Fitting a minibinder to a DUF4334 sheet

How does a small protein hold on to a surface where greasy and charged side chains lie side by side? The DUF4334 domain-containing protein from Actinomycetes poses this problem. Its site is built mostly of strands, offering backbone groups that need hydrogen bonds, nonpolar patches that can be covered, and charges of both signs.

Target sequence: MCRALDKSGWYGKTFHSTMDAEPLICRAEDGTLFSDVELGGGKATLWNIEFRGEVTATMVYDGRAVFDHFKRLDDNTLMGIMNGRPELVLAGGEFFYFLLERV

Starting binder, 83 residues: SKEEIMRILRAAMDSFLKNGNLDLFLKIFRAALEAQEKGLSAAEMIALLKKDDDDDDDDDDDDVIKLMKEFFKENGIPVGKAQ

The predicted pose of the binder on its target:
């Protein structure tokens, strides 16, 4: 999963509702944005999930055993950690971290 | 080295995700930025953190977070848009 994200041109995520989110908005070579539903195995939903003793908003991918846990840095910025099946989410045994900034 | 600095930063990100200590995280980021700028070792970067006995935090946290986003984009931490 992590290596595929590097090749995908990942742009961001779209949050329509808690039951309707798109985790993998990607930029194509021609500059257009699209939701890569094949890379993530569909779309995603949002839940409050406990990870390491803390309950935070978590994006649950429809078709992959992948869970993005979020924590707020400020009003416009989230820090994320990708959790799930180790073969999907770890690179060299390390977690994958990312940021999201509000548009 | 850049790789060592980024390893420390990822550890700081993980710690922030566990405990929510934003002030410590931003302090570590400032030290990492200085260490990369000056070519410091990991030990020298840690020494910067231990020398925080001056109260010169007149930087705006919003400005530091903007710098962090640019730095992370350049150093392999994806920064995406939430829309």
């Amino acid at each position: 999963m992590c290596r595929a994200l590097d090749k995908s041109g990942w742009y961001g995520k779209t949050f329509h509702s808690t039951m309707d989110a798109e985790p993998l908005i990607c930029r194509a070579e021609d500059g257009t944005l699209f939701s890569d539903v094949e890379l993530g195995g569909g779309k995603a939903t949002l839940w409050n999930i406990e990870f390491r003793g803390e309950v935070t908003a978590t994006m649950v991918y429809d078709g992959r055993a992948v869970f993005d846990h979020f924590k707020r840095l400020d009003d416009n910025t989230l820090m994320g950690i990708m959790n799930g099946r180790p073969e999907l989410v770890l690179a060299g045994g390390e977690f994958f971290y990312f940021l999201l900034e509000r548009v | 080295s850049k790789e060592e600095i980024m390893r420390i930063l990822r550890a700081a990100m993980d710690s922030f995700l566990k405990n929510g200590n934003l002030d410590l995280f931003l302090k570590i980021f400032r030290a990492a930025l200085e260490a990369q700028e000056k070519g410091l070792s990991a030990a020298e970067m840690i020494a910067l953190l231990k020398k925080d006995d001056d109260d010169d935090d007149d930087d705006d946290d919003d400005d530091v977070i903007k710098l962090m986003k640019e730095f992370f984009k350049e150093n392999g931490i994806p920064v995406g848009k939430a829309q």

Every structure and binding effect here is computed, and none is measured. Residues are the binder's unless marked as the target's. Each variant is made from, and compared with, the current lead, at first the starting binder.

1. In the binder's terminal strand, V79 rests on target L99 and E101, and G80 pairs with their backbone. Would V79I with G80L hurt the binder's grip? Prediction: yes, it would weaken binding. I79 keeps its partners and L80 reaches target W10, Y11 and F98, but P78 leaves target W10 and K81 stops packing on target E101. The added bulk may displace its neighbours.

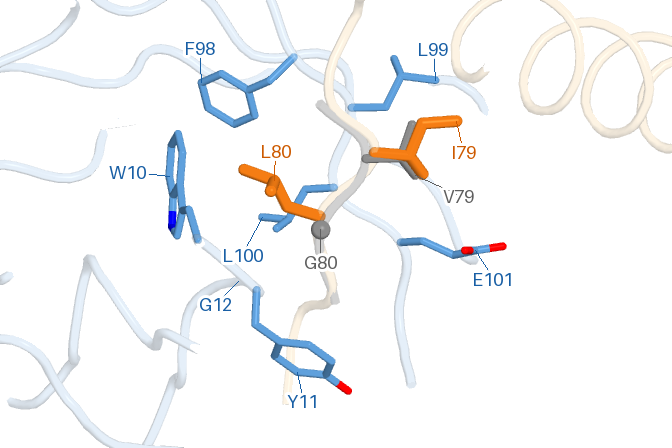
G80L and V79I near target W10, Y11, F98 and L99, with old side chains gray, new ones orange and target residues blue. These views use one predicted model apiece and draw its polar contacts as dashes; the text counts only contacts that most of the models share.

2. Loop residue N19 and helix 2 residue L33 have no steady target contact, while strand residue A82 touches target F15. Do N19G, L33K and A82R improve or worsen binding? Prediction: they improve it, and this becomes the current lead. R82 adds packing on target L78 and R102 despite the latter's like charge, G19 grazes the target, and K33 stays clear. F16 gains a backbone hydrogen bond to target K71. Arginine's reach plausibly helps, though no edit is isolated.

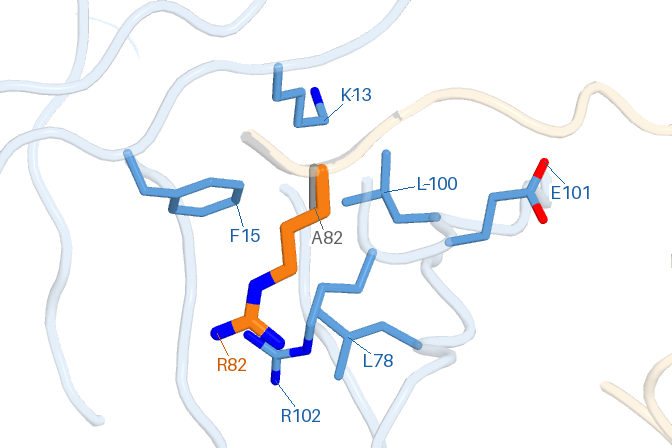
A82R among target F15, L78 and R102.

3. L17 in helix 1 covers target M79, I81 and Y97, K73 in helix 4 grazes target E101, and R82 lies on target F15, L78 and R102. With L17V, K73L and R82K, is the binder stronger or weaker? Prediction: much weaker. V17 loses target M79 and Y97 while reaching target F51, L73 makes no steady contact, and K82 leaves target R102. R10 and D14 also stop packing on target Y97, suggesting a loosened helix 1.

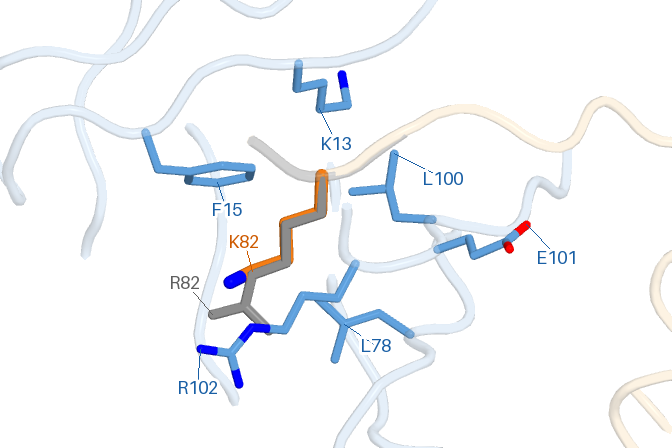
R82K beside target F15, L78 and R102.

4. Next to R82, the terminal Q83 pairs with the backbone of target K13 and F15 and hydrogen-bonds to target T14. Would R82M with Q83N hurt the grip? Prediction: no, binding should hold steady, so the current lead stays. M82 packs broadly, adding target T77, L100 and E101, while N83 keeps the hydrogen bonds but loses packing on target T14. Position 82 apparently needs no positive charge, although the edits could offset each other.

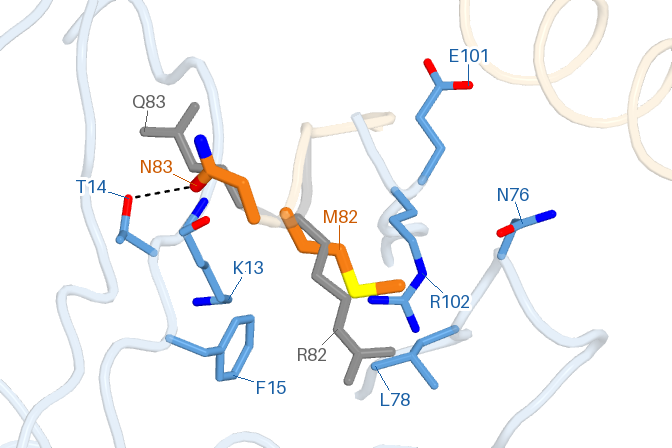
R82M and Q83N near target T14, F15, L78 and R102.

5. Along helix 1, R7 has no steady contact, D14 forms a salt bridge with target R52 and a hydrogen bond with target Y97, and F16 covers target K71, L73 and M79. Do R7N, D14Y and F16E improve or worsen binding? Prediction: they worsen it greatly. The pose shifts, with Y14 bonding to target E94, E16 only brushing target Y97, and N7 still free. Losing both a charge pair and an aromatic cover probably unseats the helix.

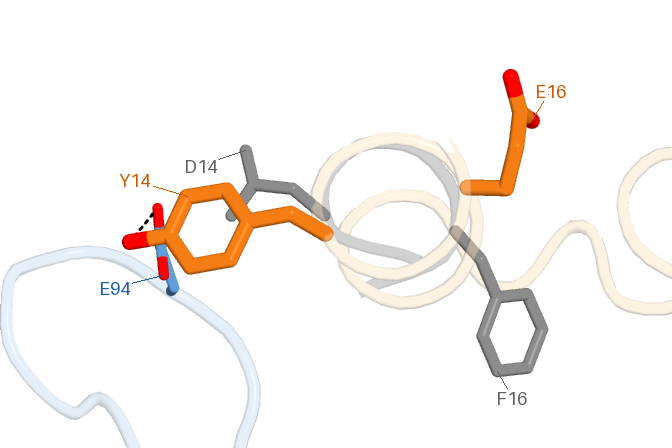
D14Y and F16E with target E94, the old binder laid onto the new pose.

6. L17 and helix 2's F25 both touch target M79, and Q83 bonds to target T14. Would L17E, F25L and Q83L make a stronger or weaker binder? Prediction: far weaker. E17 gains a salt bridge with target R52 but abandons target M79 and Y97, and L25 loses steady contact. L83 packs more widely, without the bond to target T14. The new charge pair seems poor compensation for the lost nonpolar cover.

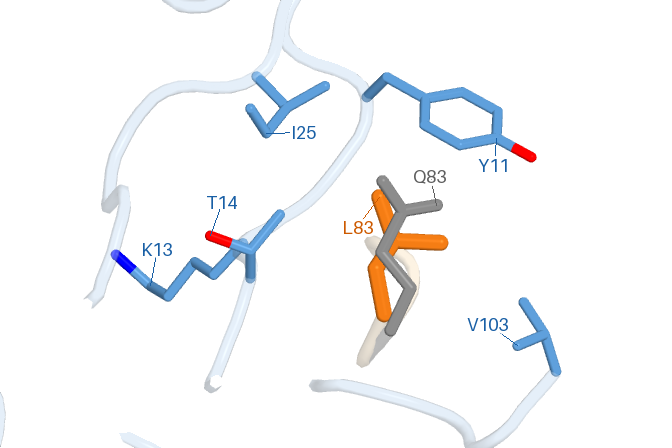
Q83L against target Y11, K13, T14, I25 and V103.

7. D14 pairs with target R52, F72 in helix 4 leans on target L99, and loop residue P78 sits against target W10 and F96. Would D14N, F72Y and P78E hurt the grip? Prediction: yes, severely. No reliable pose emerges, so there are no new contacts to interpret. Placing a carboxylate among aromatic rings is one possible cost.

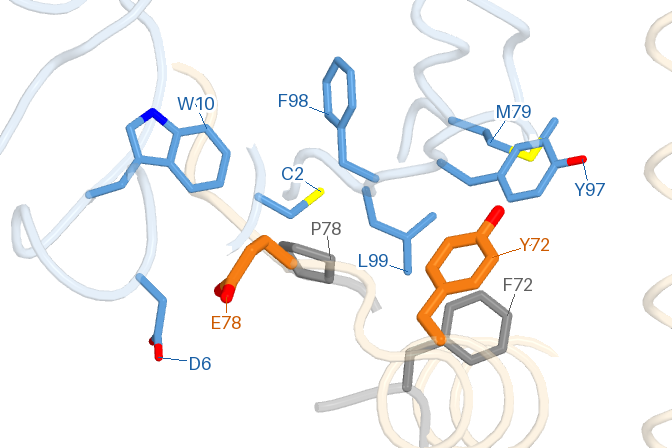
P78E and F72Y near target W10, Y97, F98 and L99.

8. L22 in helix 2 grazes target L73. In helix 4, I65 touches target L73, D74 and T77, and K69 bonds to target T77 and E101. Do L22N, I65V and K69E improve or worsen binding? Prediction: they worsen it sharply. The binder's placement becomes uncertain. Repulsion between E69 and target E101, replacing a salt bridge, is a reasonable suspect.

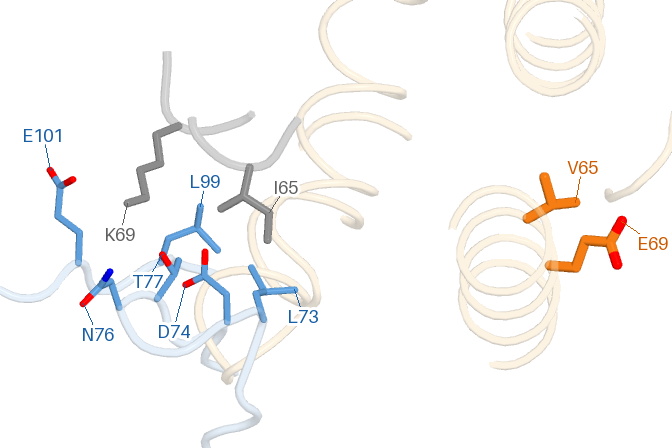
K69E and I65V near target D74, T77 and E101, the variant laid onto the earlier pose.

9. D14 bridges to target R52, and F25 covers target L73 and M79. Would you call a variant with D14N and F25H stronger or weaker? Prediction: much weaker. N14 still hydrogen-bonds to target R52 and Y97, but a neutral amide cannot form the salt bridge. The more polar H25 has no steady contact, and K69 loses its bridge to target E101. Any of these losses could contribute.

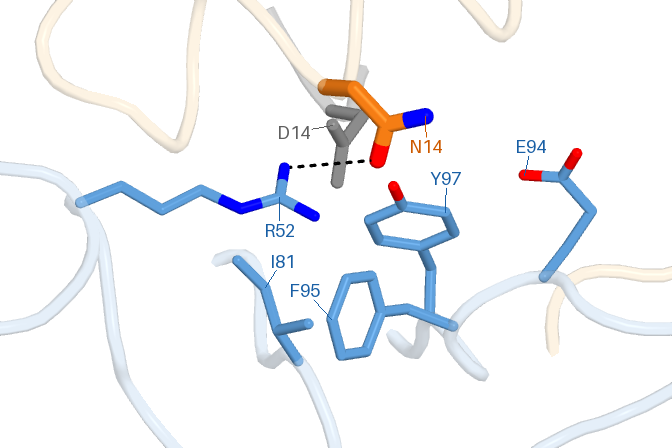
D14N beside target R52 and Y97.

10. L17 lies on target M79, I81 and Y97, G80 pairs with the target's backbone, and K81 packs on target Y11 and bridges to target E101. Would L17Y, G80N and K81R hurt the grip? Prediction: yes, badly. The complex cannot be placed with confidence. Every edit enlarges an interface residue, so crowding is conceivable, but no contacts confirm it.

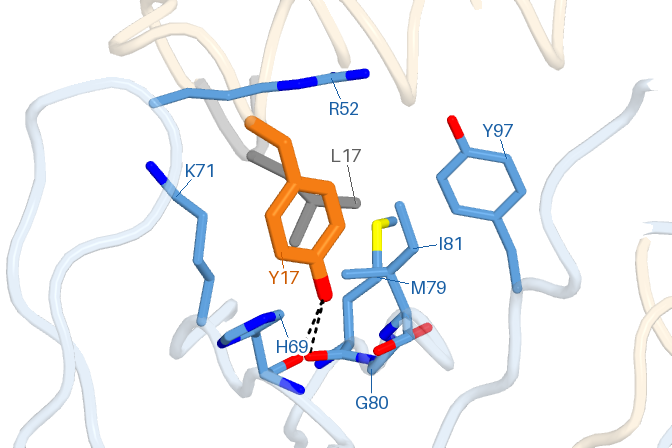
L17Y among target R52, K71, M79, I81 and Y97.

11. F72 and V79 share target L99, while R82 reaches target F15, L78 and R102. Do F72V, V79E and R82K improve or worsen binding? Prediction: they make it far worse. There is no trustworthy pose. A smaller residue at 72 may uncover target L99, and an acid at 79 may repel target E101.

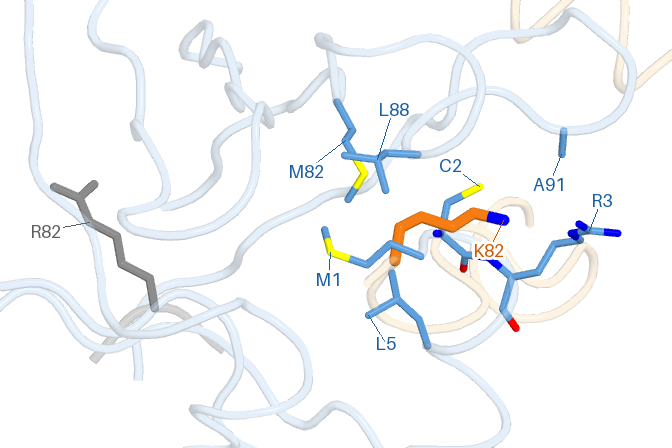
R82K with target M1, C2, R3 and L5, the variant laid onto the earlier pose.

12. F16 covers target K71, L73 and M79, G80 contributes only backbone bonds, and R82 lies against target R102. With F16R, G80Y and R82Y, is the binder stronger or weaker? Prediction: considerably weaker. R16 bonds to the backbone of target R72, but loses target L73 and brings positive charge near target K71. Y82 hydrogen-bonds to target R102. Y80 reaches target W10 as P78 leaves it, echoing variant 1 and again suggesting competition for space.

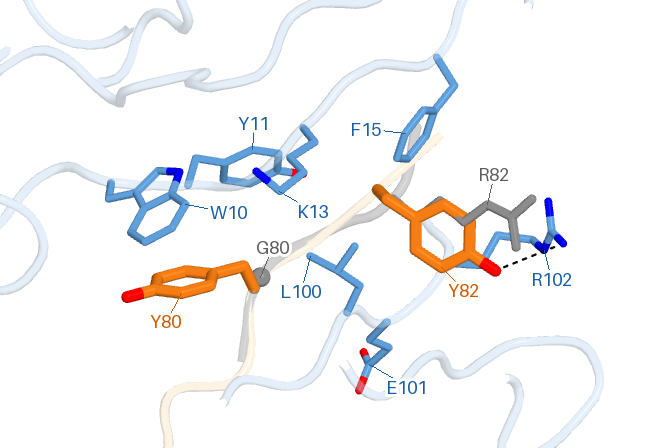
R82Y and G80Y near target W10, Y11, F15 and R102.

13. M13 in helix 1 touches target M79 and Y97, P78 meets target W10 and F96, and Q83 bonds to target T14. Would M13L, P78Y and Q83S hurt the grip? Prediction: yes, greatly. No dependable arrangement is found, leaving the cause open. Proline's rigid ring may help set up the strand that follows it.

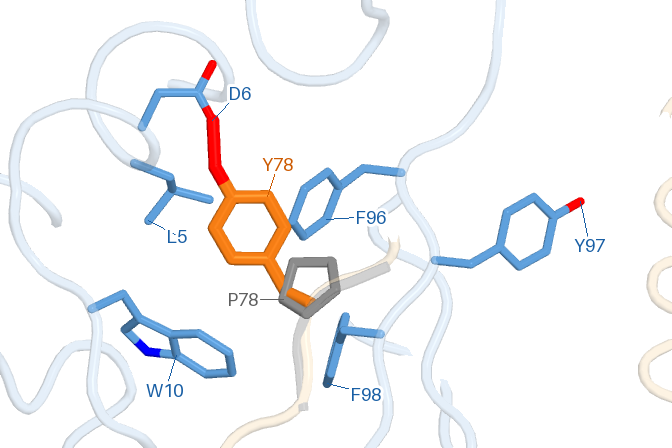
P78Y near target W10, F96 and F98.

14. F16 rests on target K71, L73 and M79, and K73 only skims target E101. Do F16Y and K73R improve or worsen binding? Prediction: they improve it, giving a new current lead. Y16 keeps the ring's packing and adds a hydrogen bond to the backbone of target R72, while R73 forms a salt bridge with target E101. Each seems to add a polar bond while preserving the fit, though their shares are unknown.

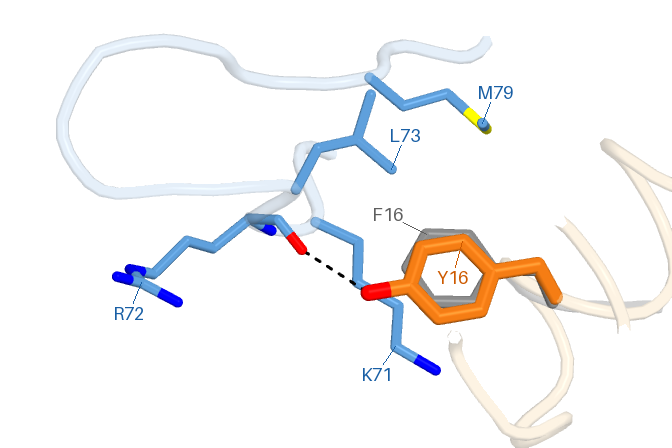
F16Y against target K71, R72, L73 and M79.

15. D14 bonds to target R52 and Y97, and V79 touches target L99 and E101. Would D14M and V79L make a stronger or weaker binder? Prediction: far weaker. M14 merely brushes target Y97, L79 retains only target L99, and R73 loses its bridge to target E101. Lost charge pairing on both helices probably outweighs new packing by I77 on target Y97 and F98.

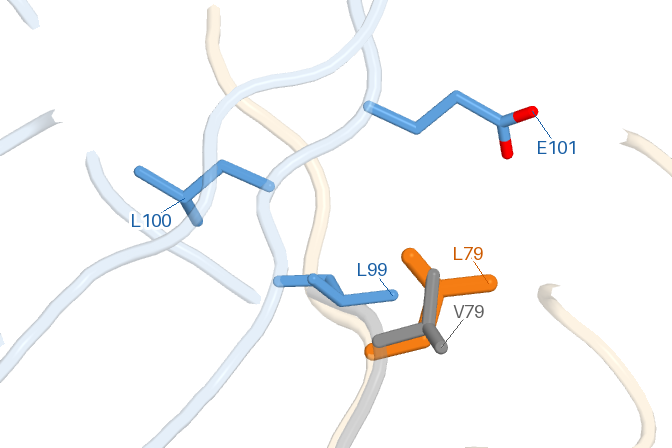
V79L beside target L99, L100 and E101.

16. Y16 bonds to the backbone of target R72, and Q83 bonds to target T14 and touches target V103. Would Y16F with Q83N hurt the grip? Prediction: yes, it would weaken binding. F16 packs as before but lacks the hydroxyl's bond, and N83 loses the bond to target T14 and the contact with target V103. Since Q83N is tolerated in variant 4, the hydroxyl may matter, although N83 also sits differently here.

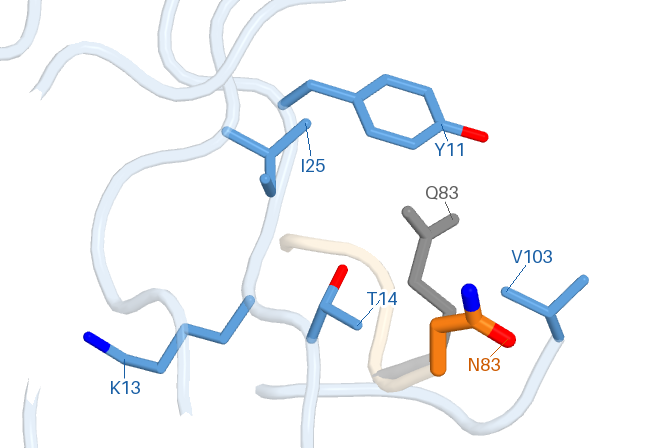
Q83N near target K13, T14 and V103.

17. Y16 spans target K71, R72, L73 and M79, and R82 packs on target F15, L78 and R102. Do Y16L and R82K improve or worsen binding? Prediction: they worsen it substantially. L16 loses target R72 and L73, and F25 also leaves target L73. K82 remains near the like charge of target R102 without packing on it. Reduced coverage at both positions is a likely cause.

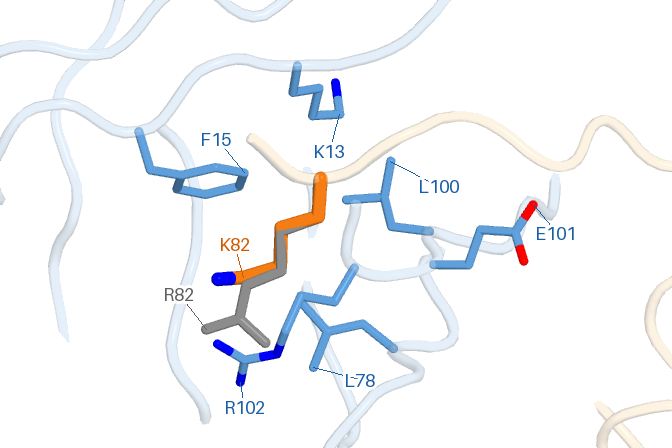
R82K near target F15, L78 and R102.

The best design is variant 14, carrying F16Y, N19G, L33K, K73R and A82R. Its modelled interface is confident, and it is predicted to bind far better than the starting binder.

Final sequence: SKEEIMRILRAAMDSYLKGGNLDLFLKIFRAAKEAQEKGLSAAEMIALLKKDDDDDDDDDDDDVIKLMKEFFRENGIPVGKRQ

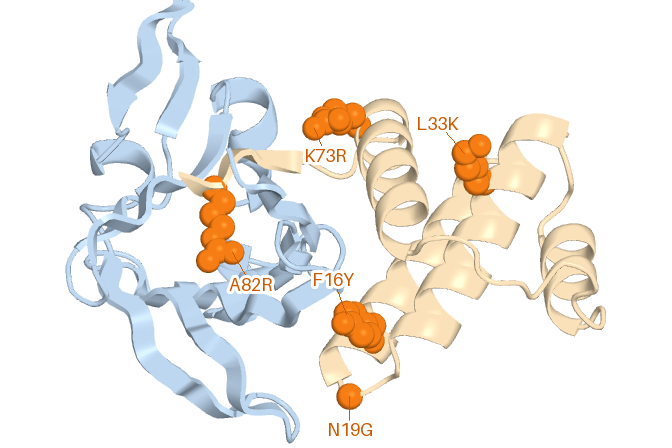
The final complex, target pale blue and binder pale orange, with side chains changed from the start as orange spheres.

So what does this target want? The predictions favor nonpolar cover over target L73, M79, I81 and Y97, supplied by M13, L17, F25 and an aromatic ring at 16, preferably a tyrosine that also bonds to the target's backbone. They favor an acid at 14 facing target R52, and basic residues at 69, 73 and 81 around target E101.

They also favor keeping residues 78 to 83 paired with the target's backbone, with proline at 78, valine at 79, glycine at 80 and F72 nearby on target L99. Position 82 suits a long side chain that packs on target R102, such as arginine or methionine.

The changes to avoid appear to be bulk at 80, lysine at 82, charge at 16 or 17, acids near target E101, and loss of the acid at 14. Because the edits always come in groups, these preferences remain inferences.